Scientist: The target is a response regulator transcription factor from an Anaerolineae bacterium, possibly just one domain: MSRARRWSEEVEKLWLNLTERERTAAKALANGLENKAIATAMVVNLRTTETHVSKILDKLCVDSRLQAALWVRDHLPESWWR

The starting binder is a nanobody: QVQLVESGGGLVQAGDSLRVSCAGSGFTFRFPVMGWFRQAPGKEREFVASIDRDGDTDYADSVRGRFTISRDNAESMMYLQMNSLKPEDTAVYYCAAIRYASRGGGGTIPEAYWGQGTQVTVSS

The predicted pose of the binder on its target:
């Protein structure tokens, strides 16, 4: 009867399928950071950030960075990304 | 708390080499990614190079082939060897390091730790 577990098992599976770097970038997306700001915060090349964002879209099955940001905000506890 | 301190900057001529260093405070140098950024007057801070815990590196196109990043976790040091320096490499060089948020939980985006910078000036 794990309510968060059933609902979050599907959500959690998608989330944990992201790499550690991709999860960090996804939290940045949820906070409204642009790719250059993400790259600076993550100490990576902008091209690497673009790759992370692309992988996030693919793995979360969303079509845009806005949808990825909303996915994080809508499906995860606020303390996980805020 | 974590402190990063750059050193080794200076005035050199075009074509010269220079090595800048970043020393970390504390006993364990366990950042998953460390790197260098630089900022020239009137310009935005730009990525130069990064190195992860496994030694995998990346470079900005403008420095690829001329600059080499390395890290020594045991000595809590990171280095940037800059060869074939050009006047356009003139900038304040900042070391940076990040810890990732924990899996499944943790706070907001980790903010990178930054040093205060070291000036590199390349005259023609």
């Amino acid at each position: 009867m794990s309510r968060a577990r059933r609902w979050s098992e599907e959500v959690e599976k998608l989330w944990l399928n992201l790499t550690e770097r991709e999860r960090t970038a996804a939290k940045a997306l949820a906070n409204g950071l642009e790719n250059k700001a993400i790259a600076t915060a993550m100490v990576v090349n902008l091209r690497t950030t673009e790759t992370h964002v692309s992988k996030i879209l693919d793995k979360l099955c969303v079509d845009s960075r806005l949808q990825a940001a909303l996915w994080v905000r809508d499906h995860l506890p606020e303390s996980w990304w805020r | 708390q974590v402190q990063l301190v750059e050193s080794g900057g200076g005035l050199v001529q075009a074509g010269d080499s220079l090595r800048v260093s970043c020393a970390g405070s504390g006993f364990t140098f366990r950042f998953p990614v460390m790197g260098w950024f630089r900022q020239a007057p009137g310009k935005e801070r730009e990525f130069v190079a990064s190195i992860d815990r496994d030694g995998d590196t990346d470079y900005a196109d403008s420095v690829r082939g001329r600059f080499t990043i390395s890290r020594d976790n045991a000595e809590s040091m990171m280095y940037l060897q800059m060869n074939s320096l050009k006047p356009e490499d003139t900038a304040v060089y900042y070391c940076a390091a990040i810890r990732y948020a924990s899996r499944g939980g943790g706070g907001t985006i980790p903010e990178a730790y930054w040093g205060q910078g070291t000036q590199v000036t390349v005259s023609s």

Where do they meet?

Colleague: On the target's helices and an adjoining loop. Numbering each chain sequentially, without an antibody scheme, binder Val33, Phe37, Ala96 and Ile98 gather around the target's loop residue Val43. Target Arg21, Lys36 and Arg47 form salt bridges with binder Asp52, Glu44 and the Asp58/Asp61 pair, while CDR3 reaches across target Thr24, Lys27 and Ala28. All structures and outcomes here are computed, with no binding measured.

Scientist: Is the variant with p.Val33Ala and p.Gly104Arg a stronger binder than the starting design?

Colleague: No, it is predicted to be weaker. In the starting design, Val33 in CDR1 rests against target Val43, and the backbone of Gly104 in CDR3 hydrogen-bonds to target Trp80. Alanine offers less hydrophobic surface and arginine restricts the backbone, but the variant cannot be placed reliably, so either explanation is a guess.

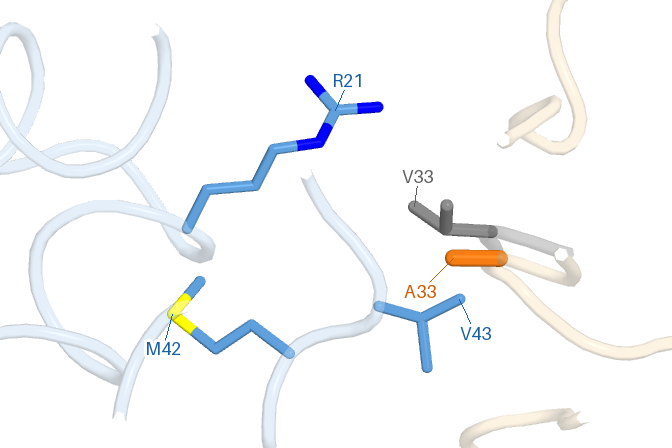
The p.Val33Ala site near target Arg21, Met42 and Val43, with the old side chain gray, the new one orange and target residues blue. Only one of the repeated predictions is pictured each time, with dashes for its possible hydrogen bonds; the discussion ignores those that don't recur across predictions.

Scientist: Take p.Gly107Ile with p.Thr108Ile: good idea or bad idea for binding?

Colleague: Bad idea; predicted binding drops. In CDR3, Gly107 skims target Lys27 and the C-terminal tail, while Thr108 leans on target Arg82. Two bulky branched residues may stiffen this loop, though the new pose is too uncertain to tell.

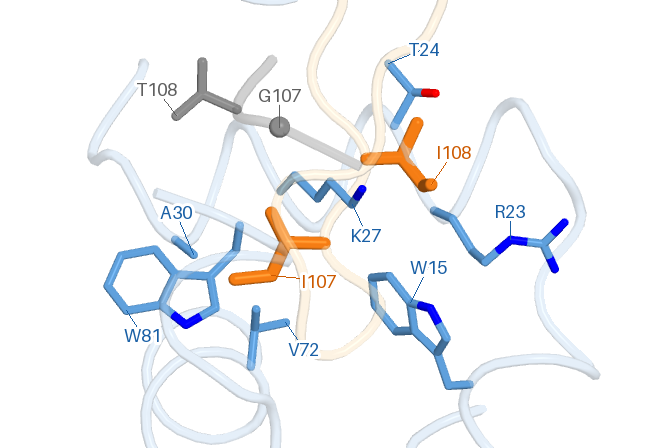
The p.Gly107Ile and p.Thr108Ile variant overlaid on the earlier pose, near target Arg23, Lys27 and Trp81.

Scientist: Does p.Val33Ile with p.Arg103Ala show enhanced affinity over the starting design?

Colleague: No, predicted affinity is diminished. Isoleucine enlarges the side chain beside target Val43. Alanine removes CDR3 Arg103's packing against target Leu16 and Arg23, along with its likely repulsion from Arg23. No dependable pose emerges to show which matters.

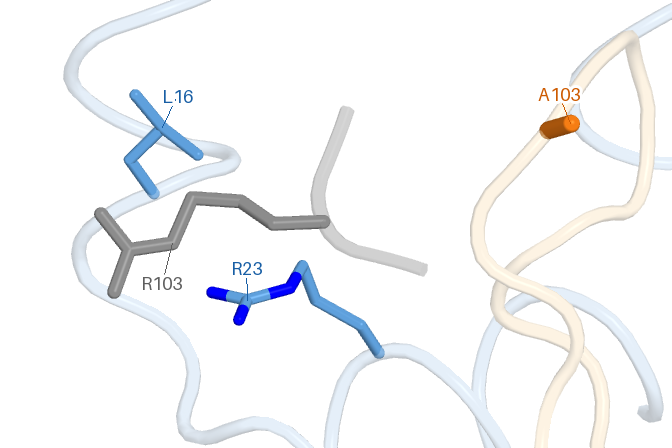
The p.Arg103Ala site overlaid on the earlier pose, beside target Leu16 and Arg23.

Scientist: Rank p.Ile98Thr with p.Arg103Gly against the starting design: which binds more strongly?

Colleague: The variant, by a large predicted margin, so it becomes the current lead. Thr98 in CDR3 keeps isoleucine's contacts with target Met42 and Val43, while Gly103 makes no lasting contact and removes the positive charge near target Arg23. Binder Pro110 gains packing against target Thr24, Ala28 and Ala41, although binder Tyr100 loses its hydrogen bond to target Arg21. CDR3 may be resettling, but neither mutation can take sole credit.

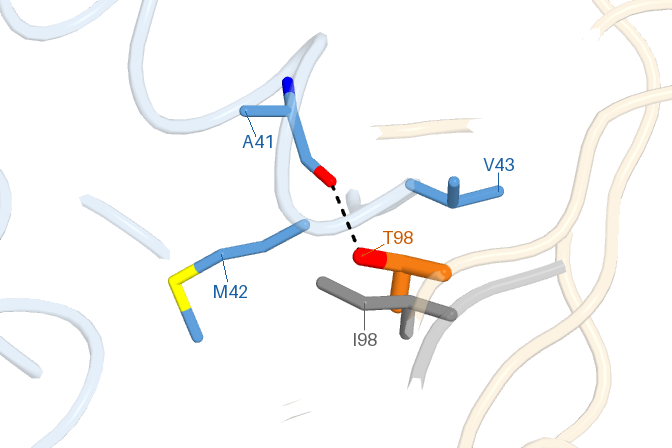
The p.Ile98Thr site beside target Ala41, Met42 and Val43.

Scientist: Is it correct that p.Ala101Pro with p.Ile109Val outperforms the current lead?

Colleague: Incorrect; predicted performance is on par, and the lead stays. In CDR3, position 101 only grazes the target with either residue. Position 109 trades target Leu33 for Ala28 while keeping Asn31, and binder Pro110 loses Ala28. That looks like an even exchange.

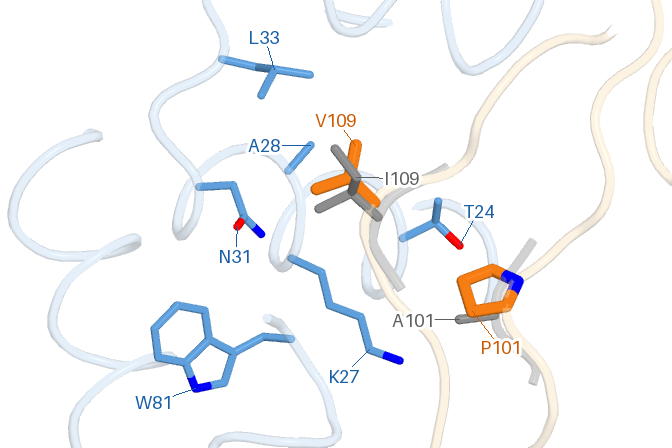
The p.Ile109Val and p.Ala101Pro sites near target Thr24, Lys27, Ala28, Asn31 and Leu33.

Scientist: Does p.Val33Asp with p.Ala101Pro give better affinity than the current lead?

Colleague: Yes, better predicted affinity, and both mutations carry forward. Position 33 swaps packing on target Val43 for a salt bridge with target Arg21, which binder Asp52 gives up. Pro101 remains peripheral. The proline also appeared in the neutral variant, so I suspect Asp33 matters more, perhaps by meeting the arginine at a better angle.

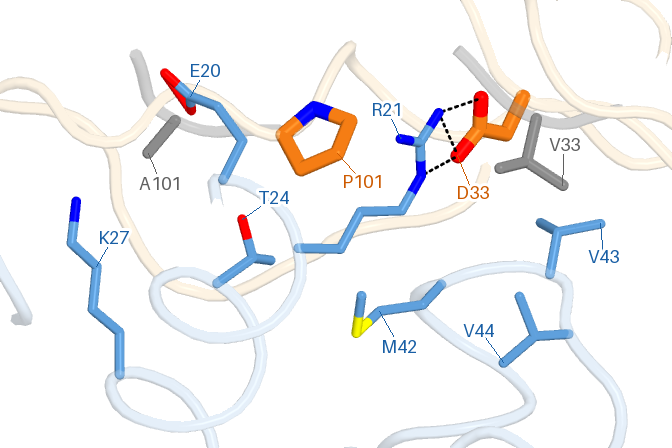
The p.Val33Asp and p.Ala101Pro sites near target Glu20, Arg21, Thr24 and Val43.

Scientist: Is the variant with p.Gly35Lys and p.Tyr59Glu a stronger binder than the current lead?

Colleague: No, it is predicted to be far weaker. Gly35 in CDR1 lies just within reach of target Val43, and the backbone of Tyr59 in CDR2 hydrogen-bonds to target Asn45. A long, charged lysine may not fit beside that valine, but the variant has no trustworthy pose to confirm it.

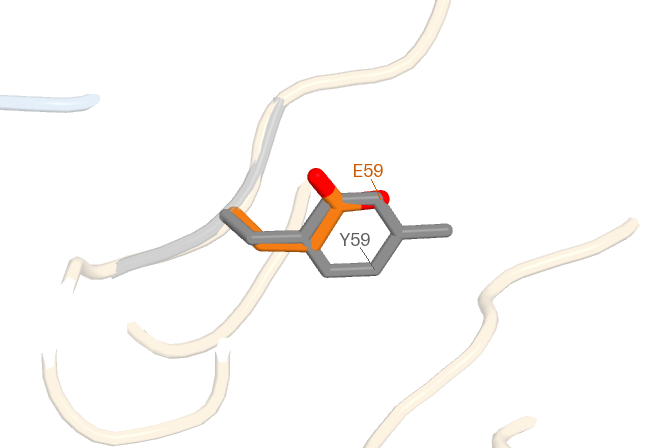
The p.Tyr59Glu site overlaid on the earlier pose, with no target residue close enough to draw.

Scientist: How about p.Gly107Pro with p.Ala112Phe: good idea or bad?

Colleague: Bad idea; predicted binding drops sharply. Position 107 stays marginal. In CDR3, Phe112 extends alanine's contact with target Ala41 to Thr40 and Val43, and binder Tyr100 gains target Met42. However, binder Pro110 loses target Ala41 and Met42, and binder Ile109 loses target Asn31. The ring or the rigid proline may be displacing its neighbors.

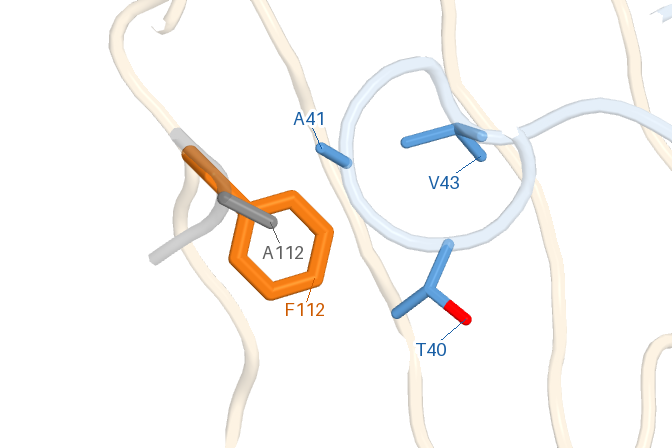
The p.Ala112Phe site beside target Thr40, Ala41 and Val43.

Scientist: Does p.Ile109Val with p.Pro110Trp show enhanced affinity over the current lead?

Colleague: Yes, predicted affinity is enhanced, and this becomes the current lead. Pro110 touches target Thr24, Ala28, Ala41 and Met42. Trp110 gives up Met42 but adds Lys27, Asn31 and Leu33, while Val109 lets go of Asn31. The broad indole ring probably supplies the gain by covering this helical surface, though it isn't tested alone.

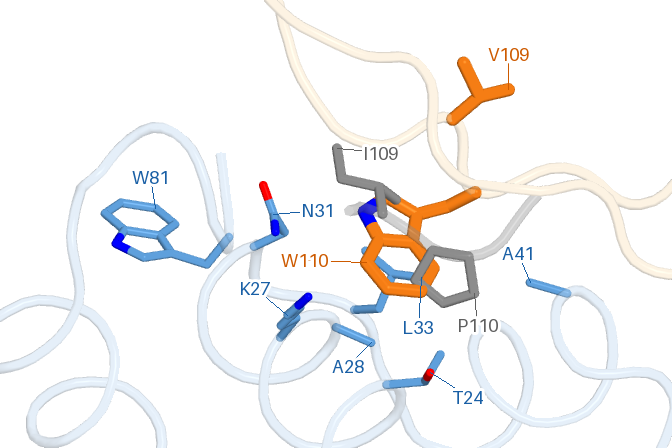
The p.Pro110Trp and p.Ile109Val sites near target Thr24, Lys27, Ala28, Asn31, Leu33 and Ala41.

Scientist: Rank p.Gly35Ile with p.Asp58Glu against the current lead: which binds more strongly?

Colleague: The lead is predicted to bind far more strongly. Asp58 in CDR2 now only brushes target Asn45 and Thr48, and glutamate keeps its charge. Isoleucine adds considerable bulk at position 35, near target Val43. I suspect crowding, although the variant's placement is unresolved.

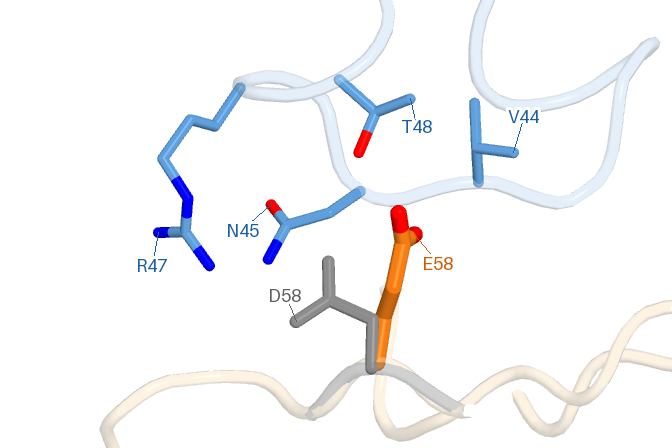
The p.Asp58Glu site overlaid on the earlier pose, near target Val44, Asn45, Arg47 and Thr48.

Scientist: Is it correct that p.Gly35Ala with p.Ala112Ser outperforms the current lead?

Colleague: Incorrect; it is predicted to underperform badly. Ala35 turns glycine's light touch on target Val43 into packing, and Ser112 adds a hydrogen bond to the target's Ala41 backbone. But binder Ala96 loses Val43. Even a methyl group at 35 may intrude, which would fit the lysine and isoleucine results, though each has a second mutation.

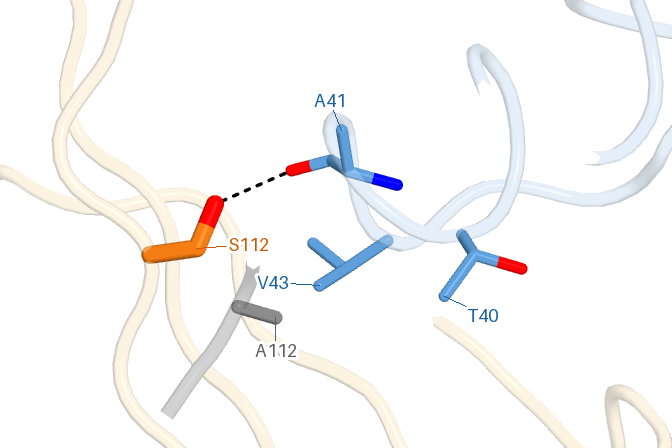
The p.Ala112Ser site beside target Thr40, Ala41 and Val43.

Scientist: Does p.Asp33Ser with p.Thr108Ile give better affinity than the current lead?

Colleague: No, poorer predicted affinity. Ser33 hydrogen-bonds to the target's Val43 backbone in place of the Arg21 salt bridge, which returns to binder Asp52. Ile108 moves from grazing target Arg82 to resting on Trp81. These replacements apparently don't match an acid at 33, although the isoleucine could also cost something.

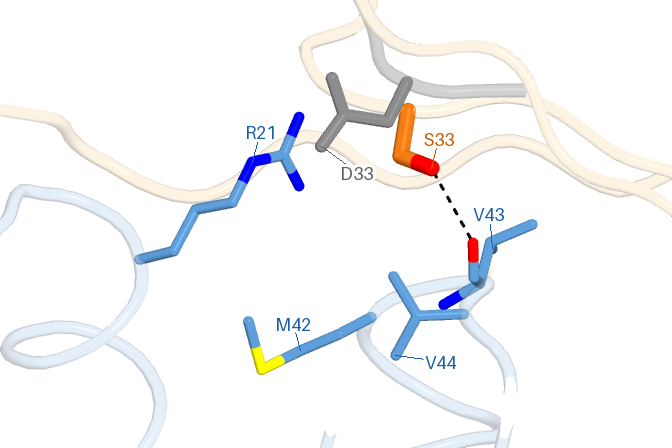
The p.Asp33Ser site near target Arg21, Met42, Val43 and Val44.

Scientist: Is the variant with p.Thr98Ile and p.Gly107Lys a stronger binder than the current lead?

Colleague: No, far weaker in the prediction. Ile98 touches target Met42 and Val43 just as threonine does, Lys107 hardly reaches the target's tail, and binder Tyr100 even gains packing. The contacts don't explain the drop. Still, every variant replacing Gly107 so far has fared worse, so its flexibility may matter.

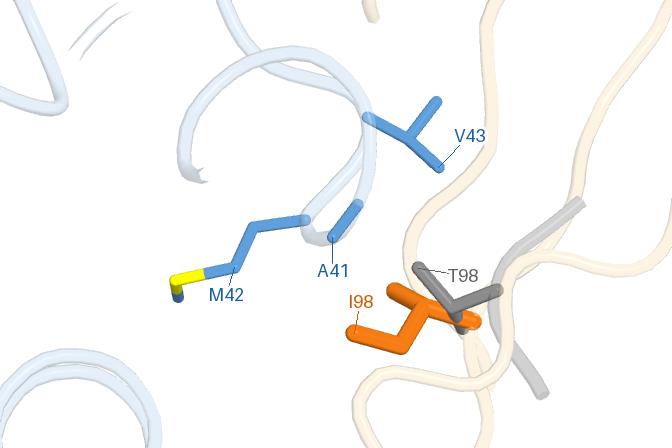
The p.Thr98Ile site beside target Ala41, Met42 and Val43.

Scientist: And p.Asp33Pro with p.Asp52Asn: good idea or bad?

Colleague: Bad idea; modelled binding falls. Pro33 loses the salt bridge to target Arg21 and only skirts Met42 and Val43. Position 52 in CDR2 remains at the edge of Arg21, now uncharged. Removing both acids plausibly leaves that arginine without a countercharge.

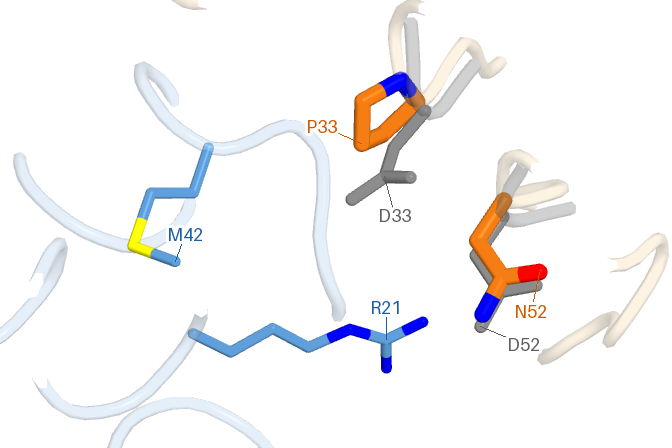
The p.Asp33Pro and p.Asp52Asn sites near target Arg21 and Met42.

Scientist: Does p.Arg53Tyr with p.Ala97Leu show enhanced affinity over the current lead?

Colleague: No, predicted affinity is greatly diminished. Before and after, position 53 in CDR2 is only faintly in touch with target Arg21, as is position 97 in CDR3 with target Val43. The contacts offer no explanation; leucine might disturb the nanobody's own packing.

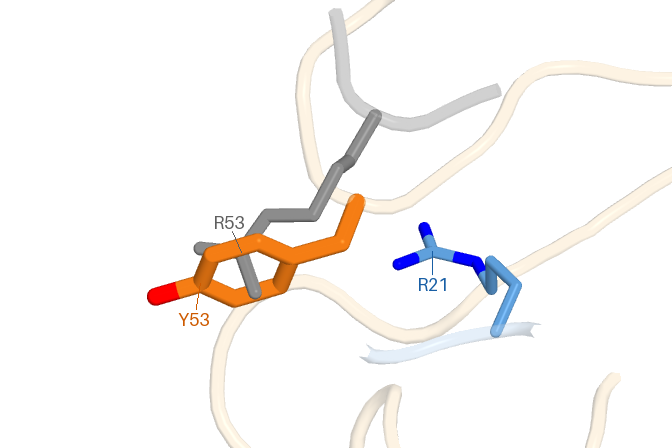
The p.Arg53Tyr site near target Arg21.

Scientist: Rank p.Asp33Asn with p.Trp110Glu against the current lead: which binds more strongly?

Colleague: The lead, by a wide predicted margin. Asn33 replaces the salt bridge with hydrogen bonds to target Arg21 and the Met42 and Val43 backbone. Glu110 abandons tryptophan's broad footprint, keeping only a slight touch on target Ala41. Losing both the charge pair and the aromatic cover probably outweighs the new hydrogen bonds.

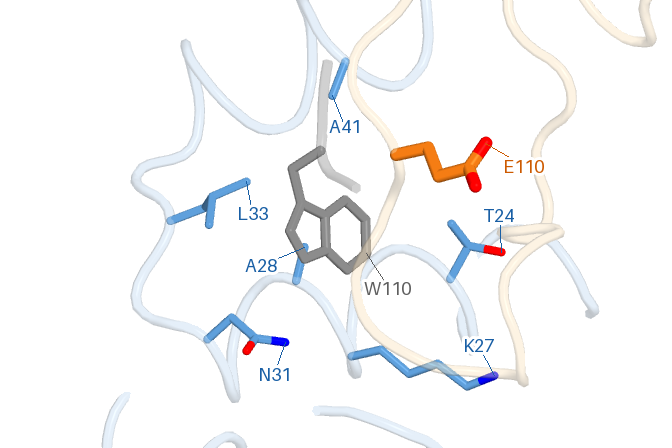
The p.Trp110Glu site near target Thr24, Lys27, Ala28, Asn31, Leu33 and Ala41.

Scientist: Which design comes out best overall?

Colleague: The one carrying p.Val33Asp, p.Ile98Thr, p.Ala101Pro, p.Arg103Gly, p.Ile109Val and p.Pro110Trp. It is predicted to bind far better than the start, with a confidently modelled interface: QVQLVESGGGLVQAGDSLRVSCAGSGFTFRFPDMGWFRQAPGKEREFVASIDRDGDTDYADSVRGRFTISRDNAESMMYLQMNSLKPEDTAVYYCAATRYPSGGGGGTVWEAYWGQGTQVTVSS

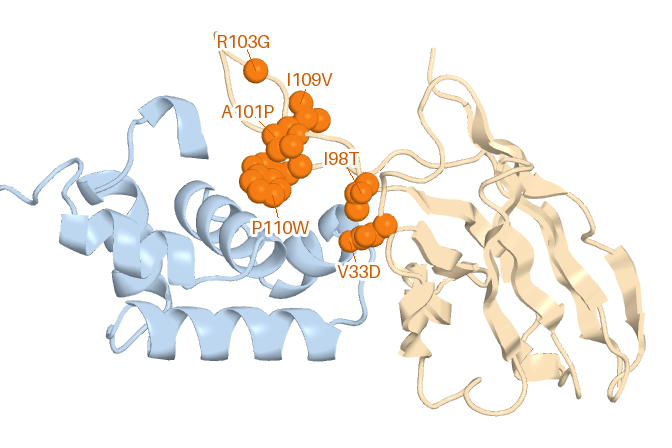
The whole final complex, with the target pale blue, the binder pale orange and side chains that differ from the start as orange spheres.

Scientist: So what does this target want from a binder?

Colleague: The predictions favor an acid at binder position 33 for target Arg21, and a broad aromatic, tryptophan, at 110 for the surface spanning target Thr24, Lys27, Ala28, Asn31, Leu33 and Ala41. They favor close packing around target Met42 and Val43 from small Ala96 and Thr98, supported by Phe37, with Thr98 and Gly103 beneficial as a pair.

The binder's framework supplies the rest: Phe47 against target Val44 and Asn45, Trp114 against target Thr40, and acidic Glu44 and Asp61 paired with target Lys36 and Arg47.

The predictions argue against neutralizing Asp33, putting glutamate at 110, replacing Gly35 or Gly107, or enlarging Ala97 or Ala112. Those cautions all come from paired mutations, so individual blame is uncertain. Extra contacts alone are a poor guide, since several variants gain them and are still predicted to bind worse.